Q: A proline followed by two isoleucines forms a hydrophobic patch on a loop of our target, a DUF4160 domain-containing protein from Bacteroidota. How does the starting nanobody meet it?

Target sequence: MPTILIINGYRFYFYSADKNEPAHVHVEKGNGDAKIWLEPIIKPKYFNNYKAKEKKEIVEIVSKNYQLLIDKWYEFFRK

Starting nanobody: QVQLQESGGGLVQPGGSLRLSCAASGDISNVINMGWYRQAPGHQRELVAVKQGDSSAYYTESVKGRFTISRDNARKMVYLQMNSLKPEDTAVYYCNARQWILEGDTFDFYDYWGQGTQVTVSS

In silico complex, binder last:
């Protein structure tokens, strides 16, 4: 499970079993986790154990680092 | 609040080109993406192109290689250059801005839409 980013304690990573899914990123920090779709638009699939402020932080990080995340997705899954 | 105003639609022959413009006003600081959708009679509104930040754009398959989305952040403008137009591209084109909303303990998304501009591709 390659880690792509660590920002503000949030770890952004890909799960290797997800090769057949649309582009997305997994997030973890503490006991919280999330799955965020990257294409066609940034869209949270779920948040677990995050407050609204943390959800905002995660979405802002994904938005600001979108190009890196999407490039790494296609590099990792050879798509 | 965000307000969006489209322009540039019209009638064009197959193979022709049009450039759509979208002027944004208001507070766009929490907008996460801007894009273009279209709706033909009898069809649901569909995504055409979206730009997330200053990065690469996403395009629906049917317009790849023909349409280009771009932004001018200084002027708060978003453009859609449409080349090699086909009758299937006939639709009302809507500019979209999507922002996050944080109110109390609720985080969600809100979409703003322009009023639309008609594009008609007819021989």
């Amino acid at each position: 499970m390659p880690t792509i980013l660590i920002i503000n304690g949030y770890r952004f990573y890909f799960y290797s079993a997800d090769k057949n899914e649309p582009a997305h990123v997994h997030v973890e920090k503490g006991n919280g986790d999330a799955k965020i779709w990257l294409e066609p638009i940034i869209k949270p699939k779920y948040f677990n154990n995050y407050k609204a402020k943390e959800k905002k932080e995660i979405v802002e990080i994904v938005s600001k680092n979108y190009q890196l995340l999407i490039d790494k997705w296609y590099e990792f899954f050879r798509k | 609040q965000v307000q969006l105003q489209e322009s540039g639609g019209g009638l064009v022959q197959p193979g022709g080109s049009l450039r759509l413009s979208c002027a944004a006003s208001g507070d766009i600081s929490n907008v996460i993406n801007m894009g273009w959708y279209r709706q033909a009679p009898g069809h649901q509104r569909e995504l055409v192109a979206v730009k997330q930040g200053d990065s690469s754009a996403y395009y629906t398959e049917s317009v790849k290689g023909r349409f280009t989305i771009s932004r001018d952040n200084a002027r708060k403008m978003v453009y859609l250059q449409m080349n090699s137009l086909k009758p299937e591209d006939t639709a009302v084109y809507y500019c979209n801005a999507r922002q996050w909303i944080l109110e109390g303990d609720t985080f969600d998304f809100y979409d703003y839409w322009g009023q639309g501009t008609q594009v008609t591709v007819s021989s």

A: All the structures and binding effects discussed here are computed, not measured. With residues numbered sequentially along each chain, the binder's L47 and Y58 rest against that proline, target P40, while its V50, Q52 and R98 surround target I41. The binder's CDR2 loop also reaches target Y66 and Q67, and its CDR3 lays W100, L102, F107 and F109 along a helical stretch of the target from A52 to E60. Each variant is compared with its parent, the best design up to that point.

Q: What does I32->L/T106->S do?

A: It ranks higher and becomes the parent. In CDR1, I32 only grazes target I42, V59 and S63, whereas leucine settles against V59. Position 106 in CDR3 just brushes target A52 either way. A better hydrophobic fit at 32 is a plausible reason, but the replacements come together, so neither can take the credit.

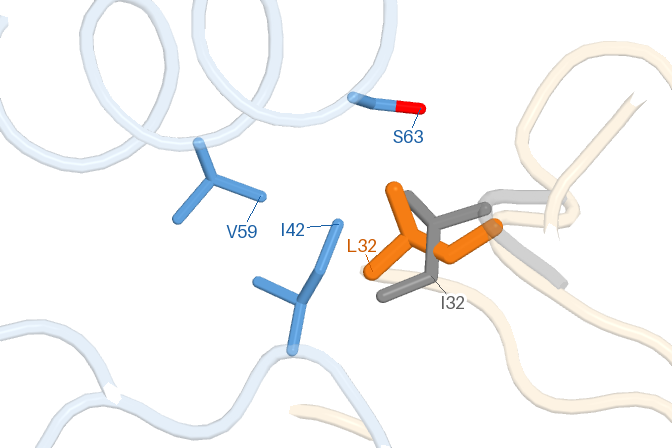
Binder I32->L near target I42, V59 and S63, with the old side chain gray, the new one orange and target residues blue. Dashes in these pictures mark polar contacts in a single prediction; the discussion ignores those that don't recur across predictions.

Q: And F107->S, in CDR3?

A: Predicted binding is far weaker. The phenylalanine lies across target A52, K55, K56 and V59. Serine instead touches target P44 and hydrogen-bonds to the K45 backbone, and the binder shifts position. Lysines have long hydrocarbon stems, so this charged-looking helix probably offers a greasy surface that serine cannot cover.

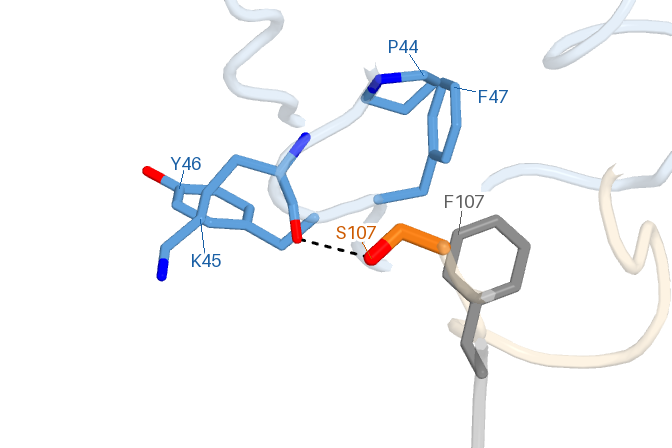
Binder F107->S with target P44, K45, Y46 and F47, the old binder superimposed on the new pose.

Q: How does L32->Q fare?

A: It ranks far lower. Leucine sits against target V59, but with glutamine no reliable bound arrangement emerges, so there are no new contacts to read. A polar amide is presumably a poor partner for valine.

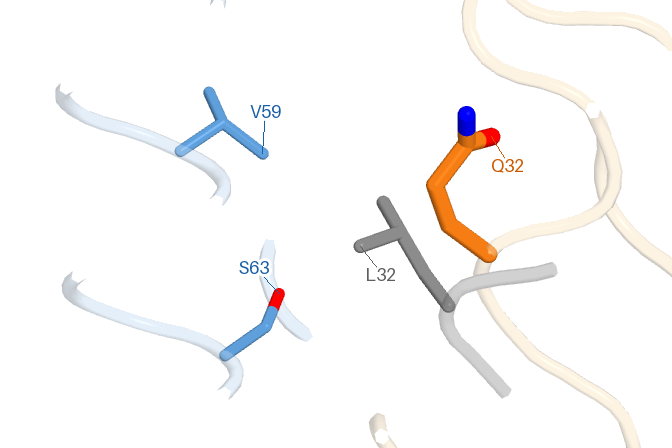
Binder L32->Q beside target V59 and S63.

Q: What about Y58->R, in CDR2?

A: This variant falls far below the parent. Tyrosine rests on target E39 and P40. Arginine forms a salt bridge with E39 and reaches target Y66, but leaves the proline, and the binder's S55 and S56 lose contacts around target Y66 and Q67. The charge pair apparently cannot make up for those losses.

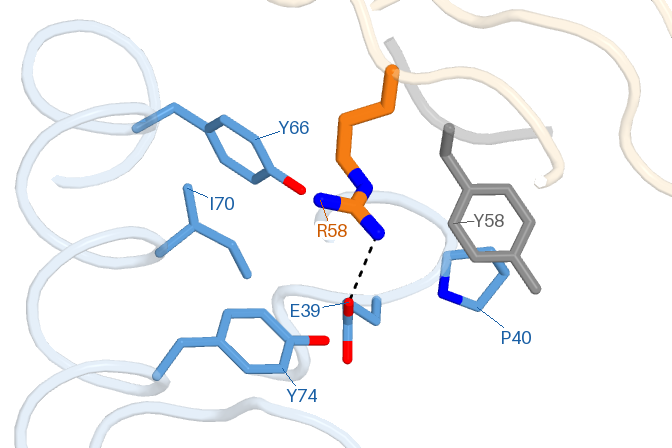
Binder Y58->R with target E39, P40 and Y66.

Q: What happens with R98->Y, in CDR3?

A: Predicted binding is stronger, and Y98 is carried forward. Arginine touches target I41 and hydrogen-bonds to the I42 backbone, while tyrosine lies against target K43. The binder's N33 takes up the old role, contacting I41 and I42 and bonding to that same backbone. The benefit may come from adding K43 while the loop stays engaged.

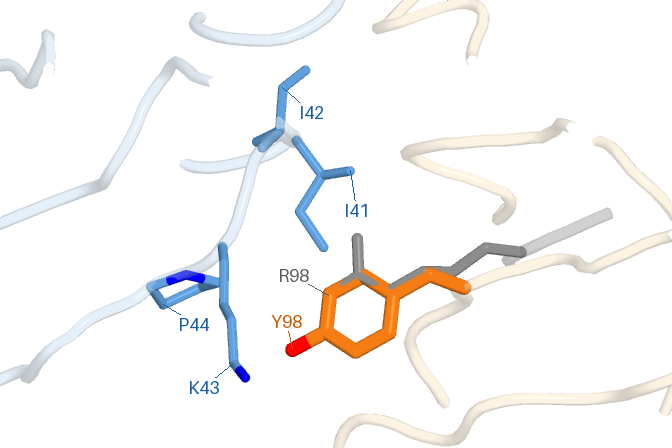
Binder R98->Y alongside target I41, I42, K43 and P44.

Q: And G53->V, in CDR2?

A: It ranks much lower. Glycine lightly touches target I42 and S63, and valine finds no lasting contact. Next door, binder Q52 loses its hydrogen bonds to the target's P40 backbone and Y66. Glycine may permit a loop shape that a branched side chain disturbs.

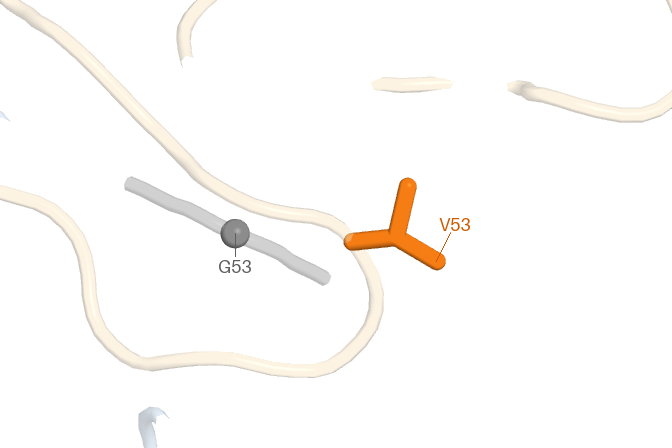
Binder G53->V, the old binder superimposed on the new pose, with no target residue near enough to draw.

Q: What comes of G53->W/Y58->H?

A: Binding is predicted to be much weaker. Despite its size, tryptophan turns glycine's faint contacts into nothing steady. Histidine keeps target P40 but gives up E39, and binder W100 comes off target V59. Either replacement, or both, could be responsible.

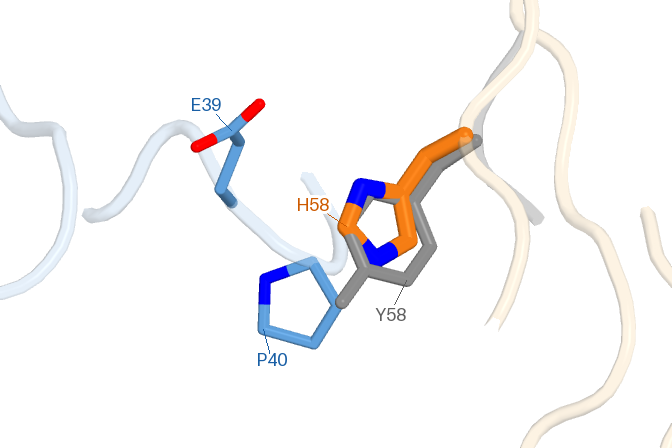
Binder Y58->H next to target E39 and P40.

Q: How does F107->V compare?

A: It ranks lower than the parent. Valine retains target A52 and K55 but loses K56 and V59, and binder L102 leaves target A52. Hydrophobic character alone seems insufficient here, since the side chain also has to span the helix surface.

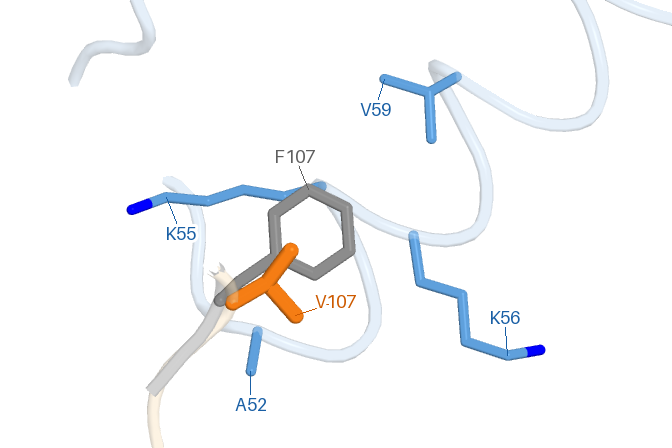
Binder F107->V with target A52, K55, K56 and V59.

Q: What does Y98->W give?

A: Far weaker predicted binding. Tryptophan keeps the contact with target K43 and adds I41 and a hydrogen bond to the I42 backbone, while binder F109 loses target F47. The larger ring might disturb its neighbours, but the contacts do not explain so large a drop.

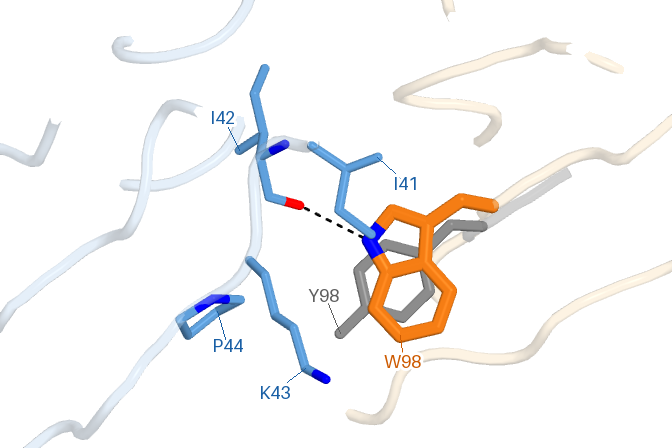
Binder Y98->W beside target I41, I42, K43 and P44.

Q: And S56->Q/Y58->A, both in CDR2?

A: The pair ranks far lower. Glutamine still hydrogen-bonds to target Q67 but lacks serine's contact with target Y66. Alanine scarcely reaches target P40, where tyrosine covers both it and E39. Removing the ring is a likely cost, though it cannot be separated from the change at 56.

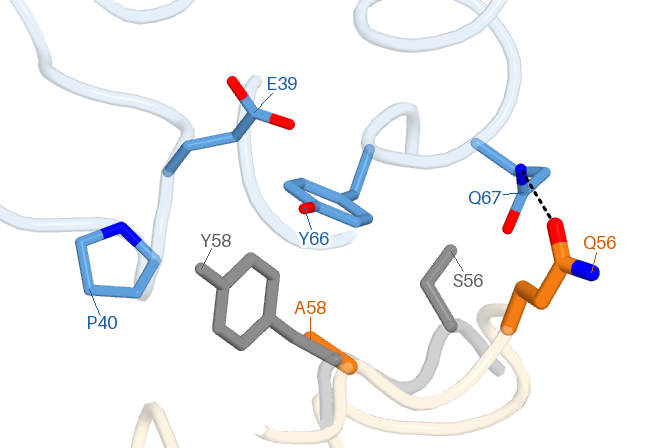
Binder S56->Q/Y58->A with target E39, P40, Y66 and Q67.

Q: What about L32->F/F109->L?

A: Predicted binding weakens sharply. In the parent, L32 touches target I42 and V59, and F109 in CDR3 touches target P44, F47 and V59. The variant has no dependable placement on the target, so contacts cannot show which replacement matters.

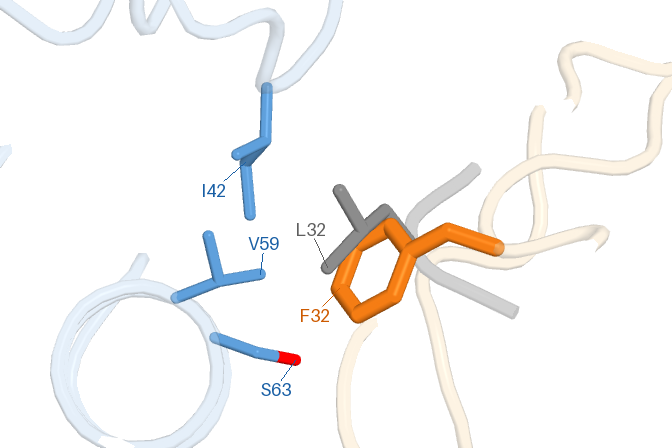
Binder L32->F near target I42, V59 and S63.

Q: And F109->L alone?

A: That ranks higher and is the new parent. Leucine keeps target P44 and lets go of F47 and V59, while binder F107 picks up target F47. The smaller side chain may give that ring room to settle. The result also points to L32->F, alone or in combination, as the trouble in the previous pair.

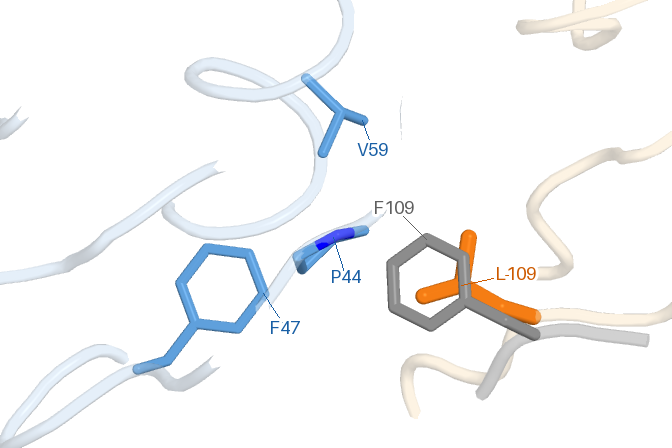
Binder F109->L with target P44, F47 and V59.

Q: How does Y58->R/L102->R turn out?

A: It ranks far below the parent. Y58 covers target E39 and P40, and L102 in CDR3 lies against target A52 and K56, but the two arginines yield no trustworthy complex. Positive charge near the target's lysines could be unfavorable, although Y58->R is already costly by itself in an earlier parent.

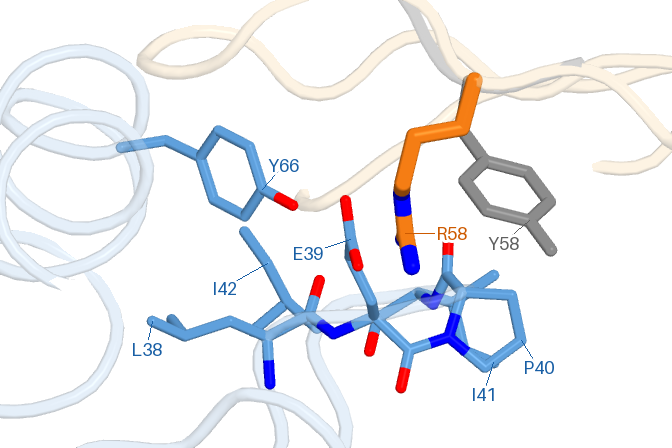
Binder Y58->R near target E39, P40 and Y66, the variant superimposed on the earlier design's pose.

Q: What is the effect of Q52->F, in CDR2?

A: Expected binding is much weaker. Phenylalanine touches target I41, I42 and Y66 just as glutamine does, but it cannot make glutamine's hydrogen bonds to the P40 backbone and Y66. Binder L32 also loses target I42. Even among hydrophobic neighbours, these polar target groups appear to need a partner.

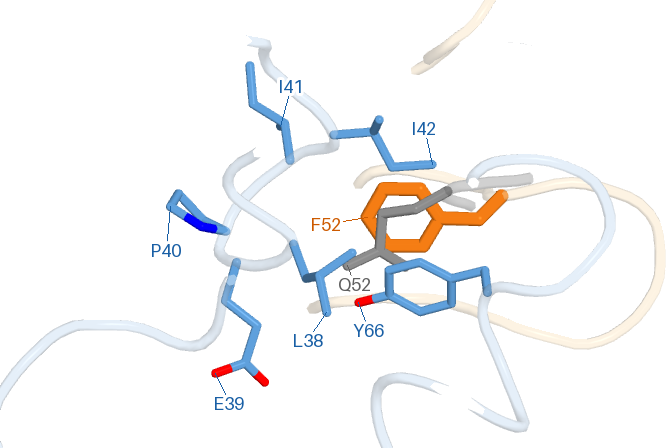
Binder Q52->F among target P40, I41, I42 and Y66.

Q: And Q52->N/G53->V?

A: This variant ranks lower. Asparagine touches only target Y66, without glutamine's hydrogen bonds, while valine now leans on target S63 and K64. Binder L32 and N33 lose contacts with the target's isoleucine pair. Contact seems to move from the loop toward the helix, and the trade does not pay.

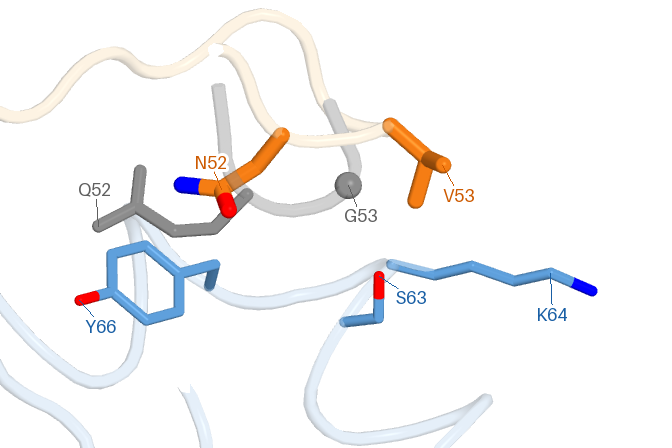
Binder Q52->N/G53->V with target S63, K64 and Y66, the old binder superimposed on the new pose.

Q: What does Q52->N do by itself?

A: Predicted binding is weaker than the parent's. Asparagine keeps glutamine's contacts and even adds a hydrogen bond to the target's I42 backbone, while binder N33 no longer nestles against I42. The shorter side chain may strain the fit, but the contacts offer no clear explanation.

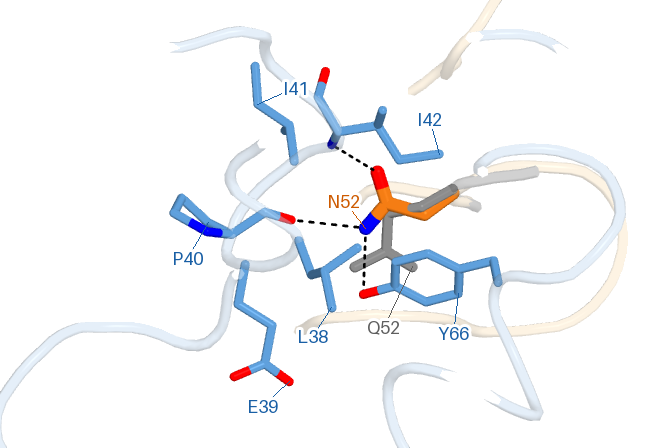
Binder Q52->N among target P40, I41, I42 and Y66.

Q: What about Y98->W/F107->Y, both in CDR3?

A: Together they rank far lower. In the parent, Y98 lies against target K43, and F107 spreads over target F47, A52, K55, K56 and V59. The variant settles into no convincing bound position, so its contacts are unknown. Tyrosine's hydroxyl could be awkward to bury at 107, but Y98->W alone causes a large drop in an earlier parent and may account for this one too.

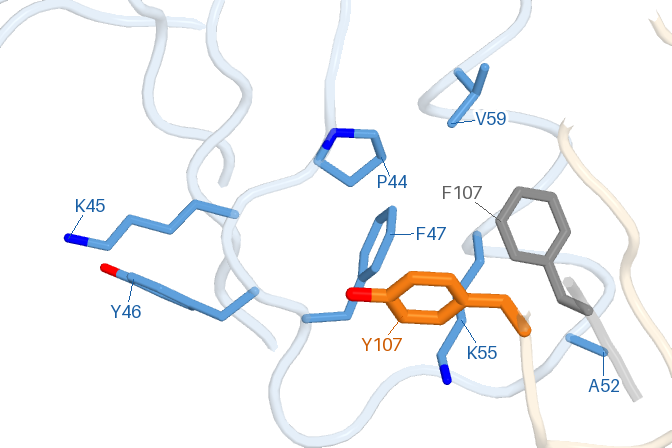
Binder F107->Y with target P44, F47, A52, K55 and V59.

Q: And G53->V by itself, on the current parent?

A: It ranks lower. Glycine's light touch on target I42 and S63 gives way to no stable contact, and binder Q52 loses target I41 along with its hydrogen bonds to P40 and Y66. Those bonds vanish in every variant with valine at 53, which suggests that the harm runs through the neighbouring residue.

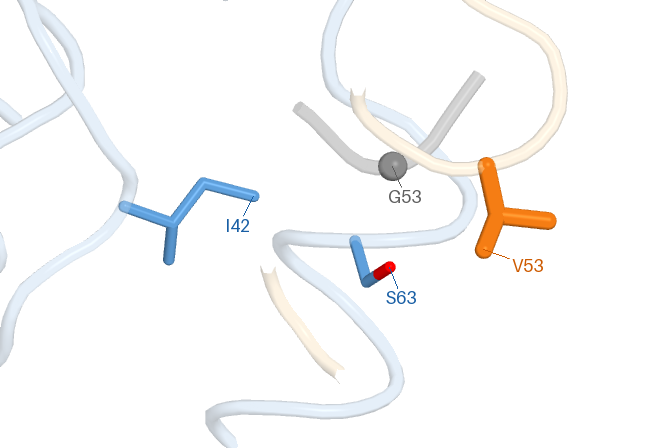
Binder G53->V near target I42 and S63.

Q: Which design comes out best overall?

A: The one carrying I32->L/R98->Y/T106->S/F109->L. It ranks far higher than the starting nanobody, and its interface is predicted with confidence.

Final nanobody: QVQLQESGGGLVQPGGSLRLSCAASGDISNVLNMGWYRQAPGHQRELVAVKQGDSSAYYTESVKGRFTISRDNARKMVYLQMNSLKPEDTAVYYCNAYQWILEGDSFDLYDYWGQGTQVTVSS

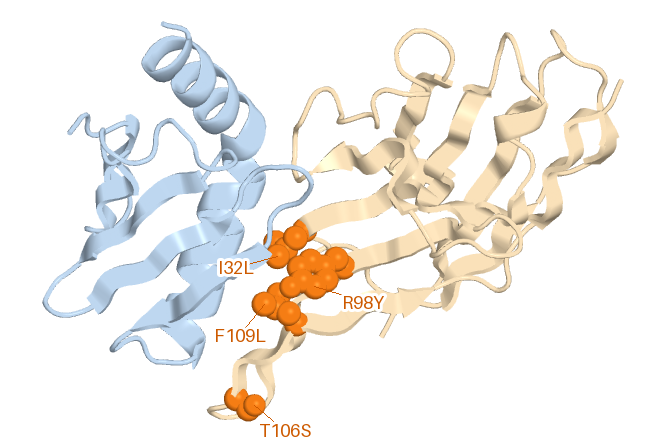
The whole final complex, with the target pale blue, the binder pale orange and the side chains that differ from the start as orange spheres.

Q: So what does this target want from a binder?

A: At the target's loop from E39 to I42, the predictions favor hydrophobic cover combined with hydrogen bonds to the backbone. Binder Y58 lies over target E39 and P40, with the binder's L47 on P40 and its V50 on I41. Binder Q52 supplies an amide that bonds to the target's P40 backbone and Y66, and glycine at 53 seems to keep it in place. Binder N33 bonds to the target's I42 backbone, while the binder's D54, S55 and S56 engage the region of target S63, Y66 and Q67.

Along the target's strand and helix, they favor hydrophobic side chains of a particular size. That means leucine at binder 32 against target I42 and V59, tyrosine at 98 against target K43, and leucine at 109 on target P44. Phenylalanine at binder 107 spans target F47 and the helix face from A52 to V59, which the binder's W100 and L102 also help to cover.

The predictions argue against a smaller side chain at 107, glutamine at 32, tryptophan at 98, bulk at 53, and phenylalanine or asparagine at 52. They also disfavor giving up the tyrosine at 58, even for a salt bridge. An added contact seems to be worth little here when neighbouring binder residues lose theirs.